A nanobody against a Roseobacteraceae Hint domain

The surface this nanobody covers is a patchwork of strands and loops, where charged side chains lie beside nonpolar ones and exposed backbone. It belongs to a Hedgehog/Intein (Hint) domain-containing protein from Roseobacteraceae.

Target sequence: MYCFAAGTMIATDNGEVAVETLRTGDSVRTSDGAVTAVKWIGRQTMVPMFAGTRCQPVRIRAGALGHGLPHSDLTVTADHGMVFYPSSGETVEEATQDGLVINASALVNGGAIDWLPMAELPDRFTVYHIETAAHDVILANGAAAETFIDYAGRRQFDNYAEYIALYGDDRVVAENPLPRISAARLVPPAIRQRIEGHSGIRQAI

Starting nanobody: QLQLVESGGGLVQAGGSMRLSCAASRNVQYLEVGWHRQAPGKQRELVAKILYSKIDYADSVKGRFTISRDNTKNTVYLQMNSLKVEDTAVYYCAATLLVLGKTYWGQGTQVTVSS

Folding the sequences together gives this model.
Amino acid sequence: MYCFAAGTMIATDNGEVAVETLRTGDSVRTSDGAVTAVKWIGRQTMVPMFAGTRCQPVRIRAGALGHGLPHSDLTVTADHGMVFYPSSGETVEEATQDGLVINASALVNGGAIDWLPMAELPDRFTVYHIETAAHDVILANGAAAETFIDYAGRRQFDNYAEYIALYGDDRVVAENPLPRISAARLVPPAIRQRIEGHSGIRQAI
Amino acid sequence: QLQLVESGGGLVQAGGSMRLSCAASRNVQYLEVGWHRQAPGKQRELVAKILYSKIDYADSVKGRFTISRDNTKNTVYLQMNSLKVEDTAVYYCAATLLVLGKTYWGQGTQVTVSS
């Protein structure tokens, strides 16, 4: 499930808007500066008492991804793909030049990127999924994040009936060819170095 | 590619005001846009920058300079008040696409403050 917490600011052609205010047909900006339309906003209410730690999101503190991003604390579901591009001066594999997708859970470092504690979760909270026409990269609190969802996963959202009313059937969204990392041990050293520069008090650049 | 063109520079008396403009060839709403300056014999230094709602100024210009932007015109401004001779420099517009770590620079505009 690739979701954002309520209050996450999504870049549009008219400034940032909170994710919970987006509607089908609204325009969002991709990380390369293009504009694409929202096809659907999936909504799911989580109840920690019943879901336990399986609903536990990841909190990415402001600046924790490097380059001053995200611009505000970003809370996403564990499997949400964050997208990384090579920075000036980093040695990276050629396969990652167009971007690398890393699950939020694989970025957890016990510091500036960590599980949101269960005690801080409200009794109910809603997470939001953004579907566009393709598997796109958008800006969430200024950080690059994917929009893709497996079409089989739409049924788990509270408003799946809305999707079927709009489109009649599940759409197939082709996954982009970007490499994907789902385990912390596989995170490239250059990216680990970038995010670990924010996990402590010391800043080295 | 993104092109940045500065304008509004020139000669001004100390204590005067001047407004610089940076016209972008496309929307820079989500880029970190700023002004840098390079005085003769000195290193280029940050003057002001704006990213989303966050604005930062160099200590030497706080209270005298104001950065702003008009997203409908793809233009960023630097309003310079209470100008001093030490503000004499070439002023450069810069825009950084943070997700890519890529910075675009303008060609610069000369500001000369005379006593």
């Amino acid at each position: 499930m690739y979701c954002f917490a309520a209050g996450t600011m999504i870049a549009t052609d008219n400034g940032e808007v909170a994710v919970e205010t987006l509607r089908t047909g609204d325009s969002v900006r991709t990380s390369d500066g293009a504009v694409t339309a929202v096809k659907w906003i999936g909504r799911q209410t989580m109840v920690p008492m019943f879901a336990g730690t399986r609903c536990q999101p990841v909190r990415i503190r402001a600046g924790a991804l490097g380059h001053g991003l995200p611009h505000s604390d970003l809370t996403v579901t564990a499997d949400h793909g964050m997208v990384f591009y090579p920075s000036s001066g980093e040695t990276v594999e050629e396969a990652t030049q167009d971007g690398l997708v890393i699950n939020a859970s694989a970025l957890v470092n016990g510091g500036a990127i960590d599980w949101l504690p269960m005690a801080e979760l409200p009794d109910r909270f809603t997470v939001y999924h953004i579907e566009t026409a393709a598997h796109d990269v958008i800006l969430a609190n200024g950080a690059a994040a994917e929009t893709f969802i497996d079409y089989a996963g739409r049924r788990q959202f509270d408003n799946y009936a809305e999707y079927i009313a709009l489109y009649g059937d599940d759409r197939v969204v082709a996954e982009n060819p970007l490499p994907r990392i789902s385990a912390a041990r596989l995170v490239p050293p250059a990216i680990r170095q970038r995010i670990e520069g924010h996990s402590g008090i010391r800043q080295a650049i | 590619q993104l092109q940045l063109v500065e304008s509004g520079g020139g000669l001004v008396q100390a204590g005067g005001s001047m407004r610089l403009s940076c016209a972008a060839s496309r929307n820079v709403q989500y880029l970190e846009v700023g002004w840098h300056r390079q005085a003769p014999g000195k290193q280029r230094e940050l003057v002001a920058k704006i990213l989303y709602s966050k604005i930062d100024y160099a200590d030497s210009v706080k209270g005298r300079f104001t950065i702003s932007r008009d997203n409908t015109k793809n233009t960023v401004y630097l309003q310079m008040n209470s100008l001093k001779v030490e503000d004499t420099a070439v002023y450069y517009c810069a825009a950084t696409l943070l997700v890519l770590g890529k910075t675009y620079w303008g060609q610069g505009t000369q500001v000369t403050v005379s006593s």

Numbering is sequential along each chain and follows no antibody scheme. Every structure and effect here is a computational prediction, with no laboratory measurement behind it.

At the start, the binder's Tyr30 (CDR1) lies against target Ala11, Thr12, Gly15 and Arg29, and its Tyr52 (CDR2) against target Glu16 and His71. In CDR3, Leu98 meets target His67 and Leu69, while Leu100 meets target Tyr85.

The first substitution, p.Gly101Phe in CDR3, seems to help predicted binding greatly. Glycine only grazes target His67, whereas phenylalanine rests against His67, Pro86, Ser87 and Arg194, plausibly covering surface that was left bare. The pose also shifts: binder Leu97 gains target Asp32, binder Val99 gains target Ser31 and Leu139, and binder Leu98 loses its backbone hydrogen bond to His67. This variant becomes the current lead.

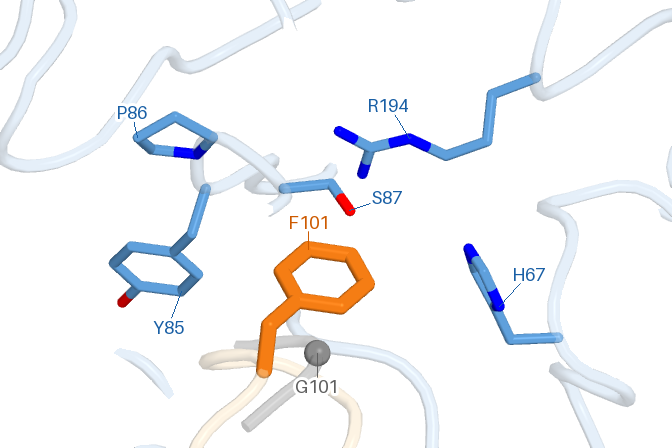
The p.Gly101Phe site, with the old residue in gray, the new in orange, and target His67, Tyr85, Pro86, Ser87 and Arg194 in blue. These views use one predicted model apiece and draw its polar contacts as dashes; only those that persist from model to model count as bonds in the text.

If p.Tyr52Ser is introduced, the predicted verdict is severe impairment. In the current lead, this tyrosine touches target Glu16, His71 and Gly142. With serine, which is probably too short to span them, the binder cannot be placed reliably.

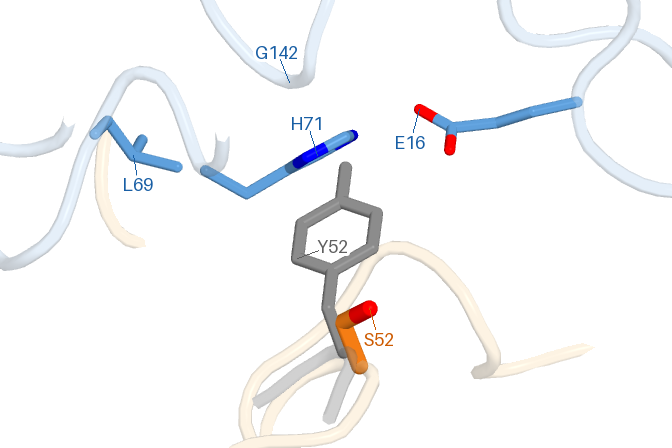
The p.Tyr52Ser variant laid onto the lead's pose, near target Glu16, Leu69, His71 and Gly142.

Modeling suggests that with p.Phe101Leu the binder loses affinity. Leucine keeps target His67 and Ser87 but gives up Pro86 and Arg194, so the broader aromatic ring appears to suit this patch better. Elsewhere, binder Tyr30 gains target Leu139 but loses its contact and backbone hydrogen bond with Glu16. The lead keeps Phe101.

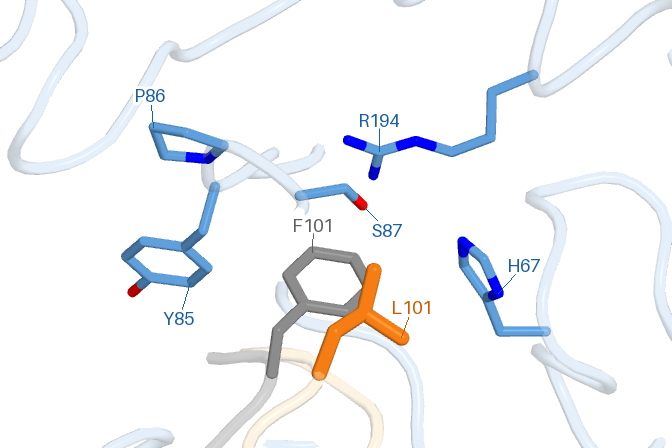
The p.Phe101Leu site with target His67, Tyr85, Pro86, Ser87 and Arg194.

The p.Tyr52Val/p.Phe101Tyr variant shows much poorer predicted binding. It removes the ring beside target Glu16 and His71 and adds a hydroxyl to the ring beside target Pro86 and Arg194. No dependable complex emerges, and the two effects cannot be separated.

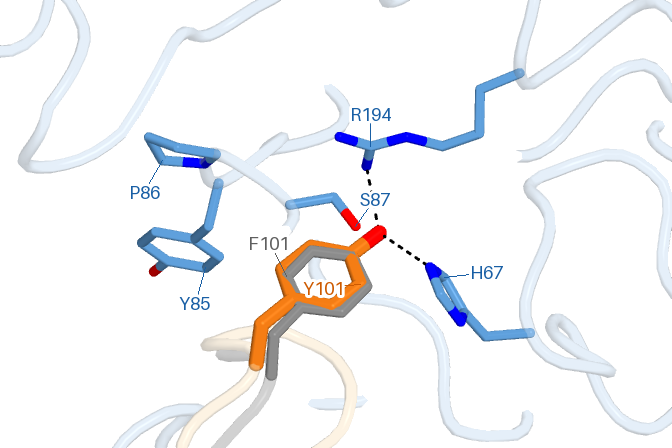
The p.Phe101Tyr substitution with target His67, Tyr85, Pro86, Ser87 and Arg194.

Against the current lead, p.Leu98Val is predicted to make a better binder. Both side chains touch target Leu69, so their contacts do not explain the gain. Valine's β-branching might steady CDR3, though that is conjecture. The substitution is carried forward.

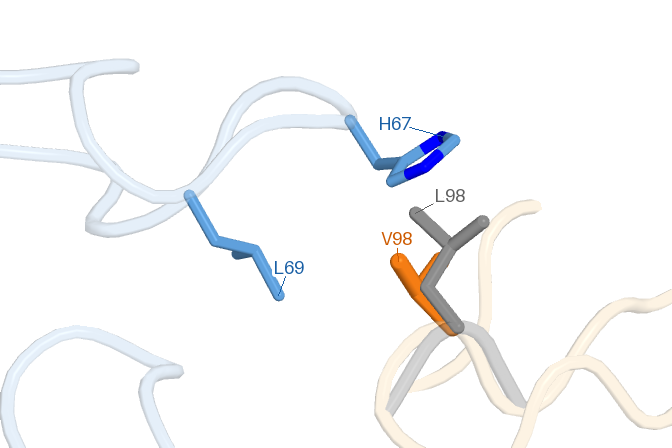
The p.Leu98Val site beside target His67 and Leu69.

For the binder carrying p.Tyr52His/p.Phe101Ser, computed association is strongly disfavored relative to the current lead. Histidine offers a smaller, more polar ring to target Glu16, His71 and Gly142. Serine could hardly replace a phenylalanine that now reaches target Tyr85 as well as His67, Pro86, Ser87 and Arg194. Either change may contribute, and the binder's placement is uncertain.

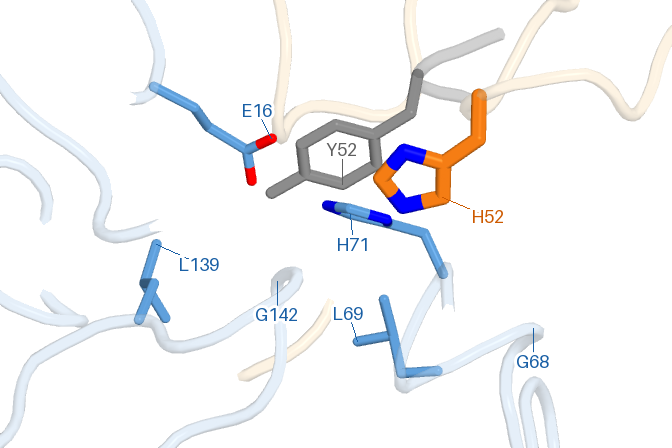
The p.Tyr52His substitution among target Glu16, Gly68, Leu69, His71, Leu139 and Gly142.

The CDR3 pair p.Leu97Tyr/p.Val99His appears to help predicted binding. Tyrosine keeps leucine's contact with target Asp32 and extends to Gly33. Valine lay against target Ser31, Leu139 and Ala144; histidine retains Ala144, adds Ala143 and hydrogen-bonds to the backbone of Gly142. Binder Tyr30 and Tyr52 gain target Leu139 and Leu69 respectively, while binder Val98 loses Leu69 and binder Phe101 loses His67. The wider ring and the new bond may both matter, but neither is tested alone. Both substitutions enter the current lead.

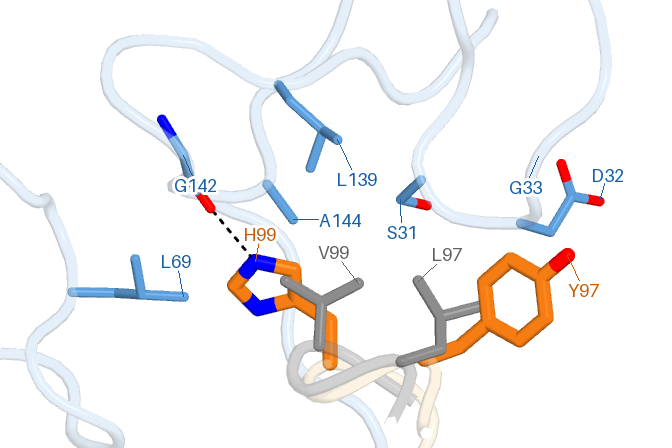
The p.Leu97Tyr/p.Val99His pair with target Ser31, Asp32, Gly33, Leu139, Gly142 and Ala144.

With p.Tyr52Asn, the expected result is a large impairment. The lead's tyrosine now touches target Glu16, Leu69, His71 and Gly142. A short amide can form hydrogen bonds but presumably cannot supply that much surface, and the model finds no convincing arrangement for the complex.

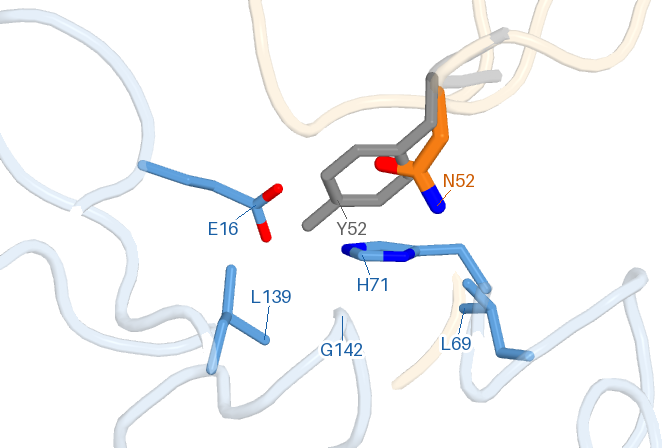
The p.Tyr52Asn variant superimposed on the lead's pose, with target Glu16, Leu69, His71 and Gly142.

Modeling indicates that p.Tyr97Asp/p.Phe101Glu costs the binder affinity. Aspartate gives up target Asp32 and Gly33 and only brushes Ser31. Glutamate forms hydrogen bonds to target Ser87 and the backbone of Ser88 but loses Pro86 and Arg194. Binder Leu100 also parts from target Asp32. Lost ring contacts, perhaps with repulsion from Asp32, seem to outweigh the new bonds, and the lead stands.

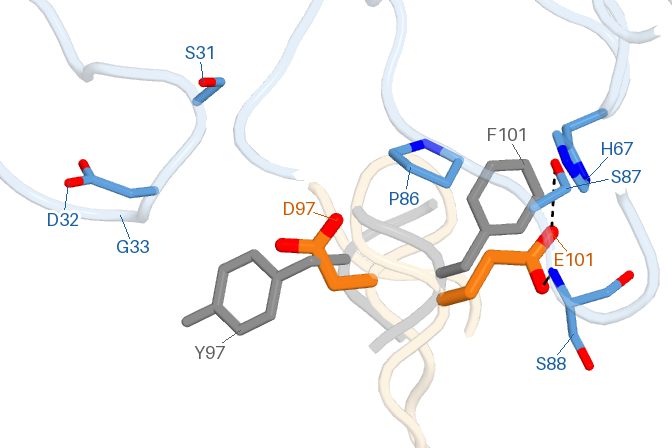
The p.Tyr97Asp/p.Phe101Glu pair with target Ser31, Asp32, Gly33, Pro86, Ser87 and Ser88.

The p.Tyr52Asp variant shows far weaker computed binding and no well-defined position on the target. Besides removing the ring that lies against target Leu69 and His71, it would bring a negative charge near target Glu16. Neutral serine and asparagine also fare badly, however, so loss of the ring is the simpler explanation.

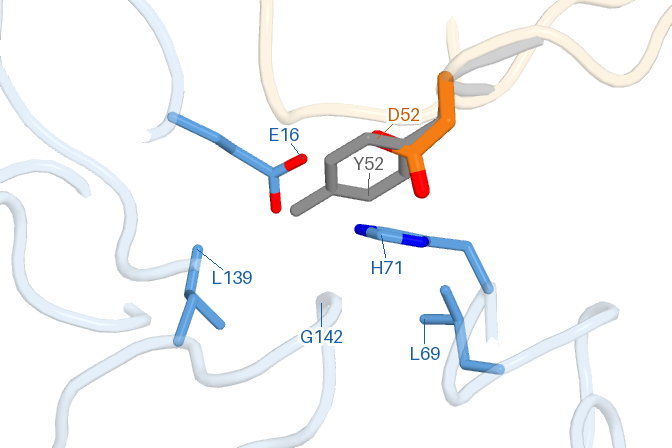
The p.Tyr52Asp variant laid onto the lead's pose, with target Glu16, Leu69, His71 and Gly142.

Compared with the current lead, p.Tyr30Trp/p.His99Met is predicted to give a much poorer binder. Binder Tyr30 fits against target Ala11, Thr12, Gly15, Arg29 and Leu139, and hydrogen-bonds to the backbone of Thr12, Gly15 and Glu16. Tryptophan may be too bulky there, and methionine lacks the polar ring with which histidine could bond to target Gly142. The modeled complex is too uncertain to confirm either idea.

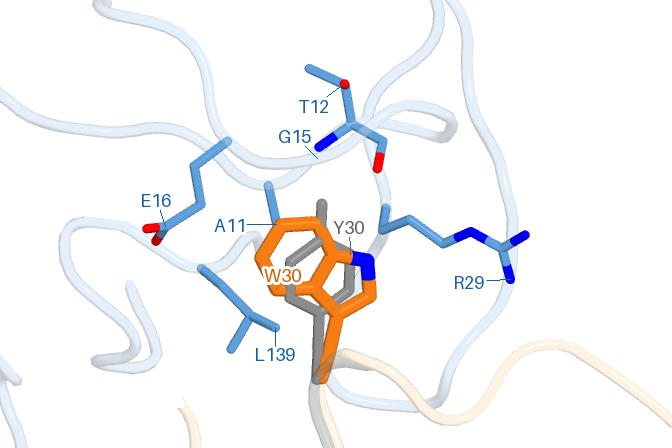
The p.Tyr30Trp substitution overlaid on the lead's pose, with target Ala11, Thr12, Gly15, Glu16, Arg29 and Leu139.

For the binder carrying p.Tyr52Gln, predicted association is heavily disfavored, and no trustworthy binding geometry results. Glutamine reaches farther than asparagine, but its flexible, polar chain is apparently no substitute for a flat ring against target Glu16, Leu69, His71 and Gly142.

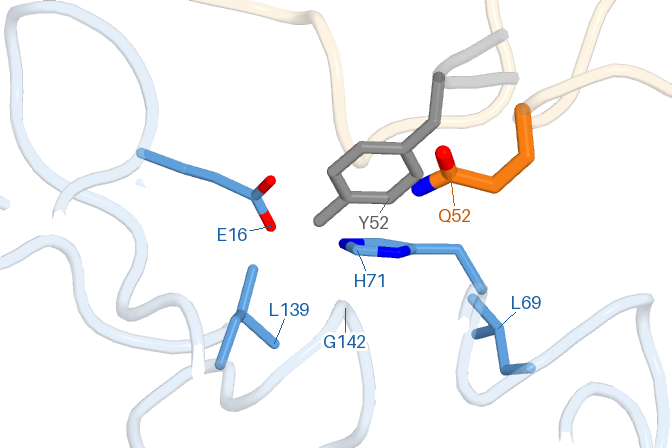
The p.Tyr52Gln site with target Glu16, Leu69, His71, Leu139 and Gly142.

The combination p.Tyr52Phe/p.Tyr97Leu seems to hurt modeled binding greatly. Phenylalanine keeps the same target neighbors as tyrosine, while leucine keeps target Asp32 but loses Gly33. In CDR1, Gln29 and Tyr30 lose hydrogen bonds to the target backbone at Asp13 and Glu16 respectively. The local changes look modest for so large a drop, and the missing hydroxyl at position 52 cannot be judged apart from the reversion at 97. Neither is retained.

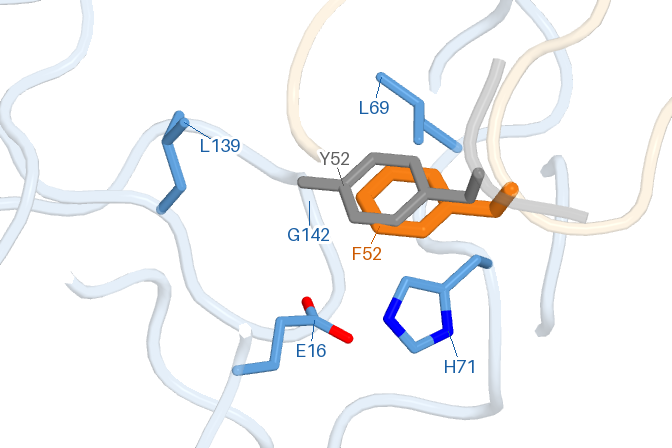
The p.Tyr52Phe substitution with target Glu16, Leu69, His71, Leu139 and Gly142.

If p.Tyr30His is introduced, binding is expected to suffer severely. The binder no longer settles into a reliable position. Histidine is aromatic but shorter than tyrosine, and probably cannot both lie against target Ala11 and Arg29 and reach the backbone of Thr12, Gly15 and Glu16.

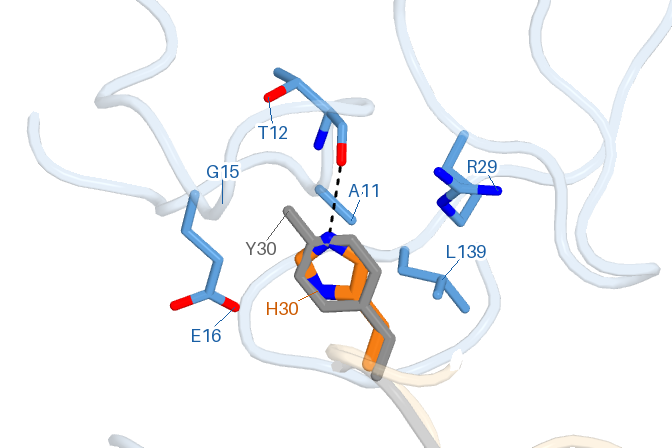
The p.Tyr30His site with target Ala11, Thr12, Gly15, Glu16, Arg29 and Leu139.

Modeling suggests that with p.Val98Asn the binder loses a great deal of affinity. Valine in the current lead touches target His67; asparagine keeps that contact, bonds to the His67 backbone and also touches Leu69. Other contacts rearrange: binder His99 gains a hydrogen bond to the target's Ser31 backbone, binder Leu51 moves from target Leu69 to Gly68, and binder Tyr30 trades contact with target Thr12 and Leu139 for Glu16. The local gains do not explain the result, which may reflect this rearrangement or the cost of taking an amide out of water.

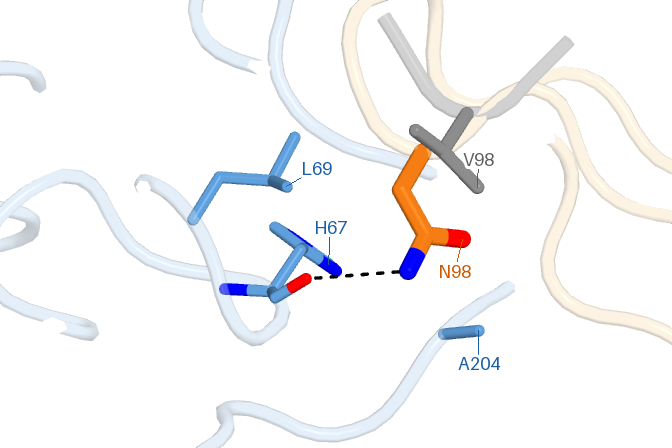
The p.Val98Asn site with target His67, Leu69 and Ala204.

The best design of the series carries p.Leu97Tyr/p.Leu98Val/p.Val99His/p.Gly101Phe. It is predicted to bind far better than the start, and its interface is modeled with confidence.

Final nanobody: QLQLVESGGGLVQAGGSMRLSCAASRNVQYLEVGWHRQAPGKQRELVAKILYSKIDYADSVKGRFTISRDNTKNTVYLQMNSLKVEDTAVYYCAATYVHLFKTYWGQGTQVTVSS

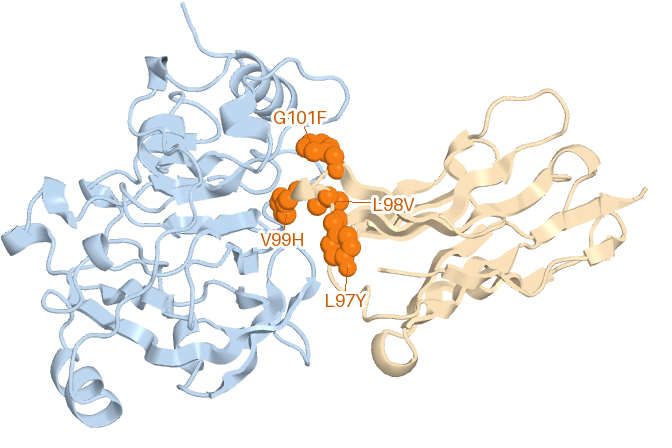
The whole final complex, with the target in pale blue, the binder in pale orange and the side chains that differ from the start as orange spheres.

For this target, the predictions favor a binder anchored by tyrosines at positions 30 and 52. Tyr30 combines ring contact with hydrogen bonds to the target backbone at Thr12, Gly15 and Glu16. Tyr52 spans target Glu16, Leu69, His71 and Gly142, and every variant replacing it ranks far lower, although the value of its hydroxyl alone remains unresolved.

In CDR3, the predictions favor phenylalanine over glycine or leucine at 101, against target Pro86, Ser87 and Arg194, and compact, nonpolar valine over leucine or asparagine at 98. Binder Tyr97 and His99 are favored as a pair, the first covering target Asp32 and Gly33 and the second bonding to the target's Gly142 backbone. The changes to avoid are small or flexible polar residues at 52, histidine at 30, and paired acidic residues at 97 and 101. A new hydrogen bond is no assurance of better predicted binding when it comes at the expense of a well-fitted nonpolar side chain.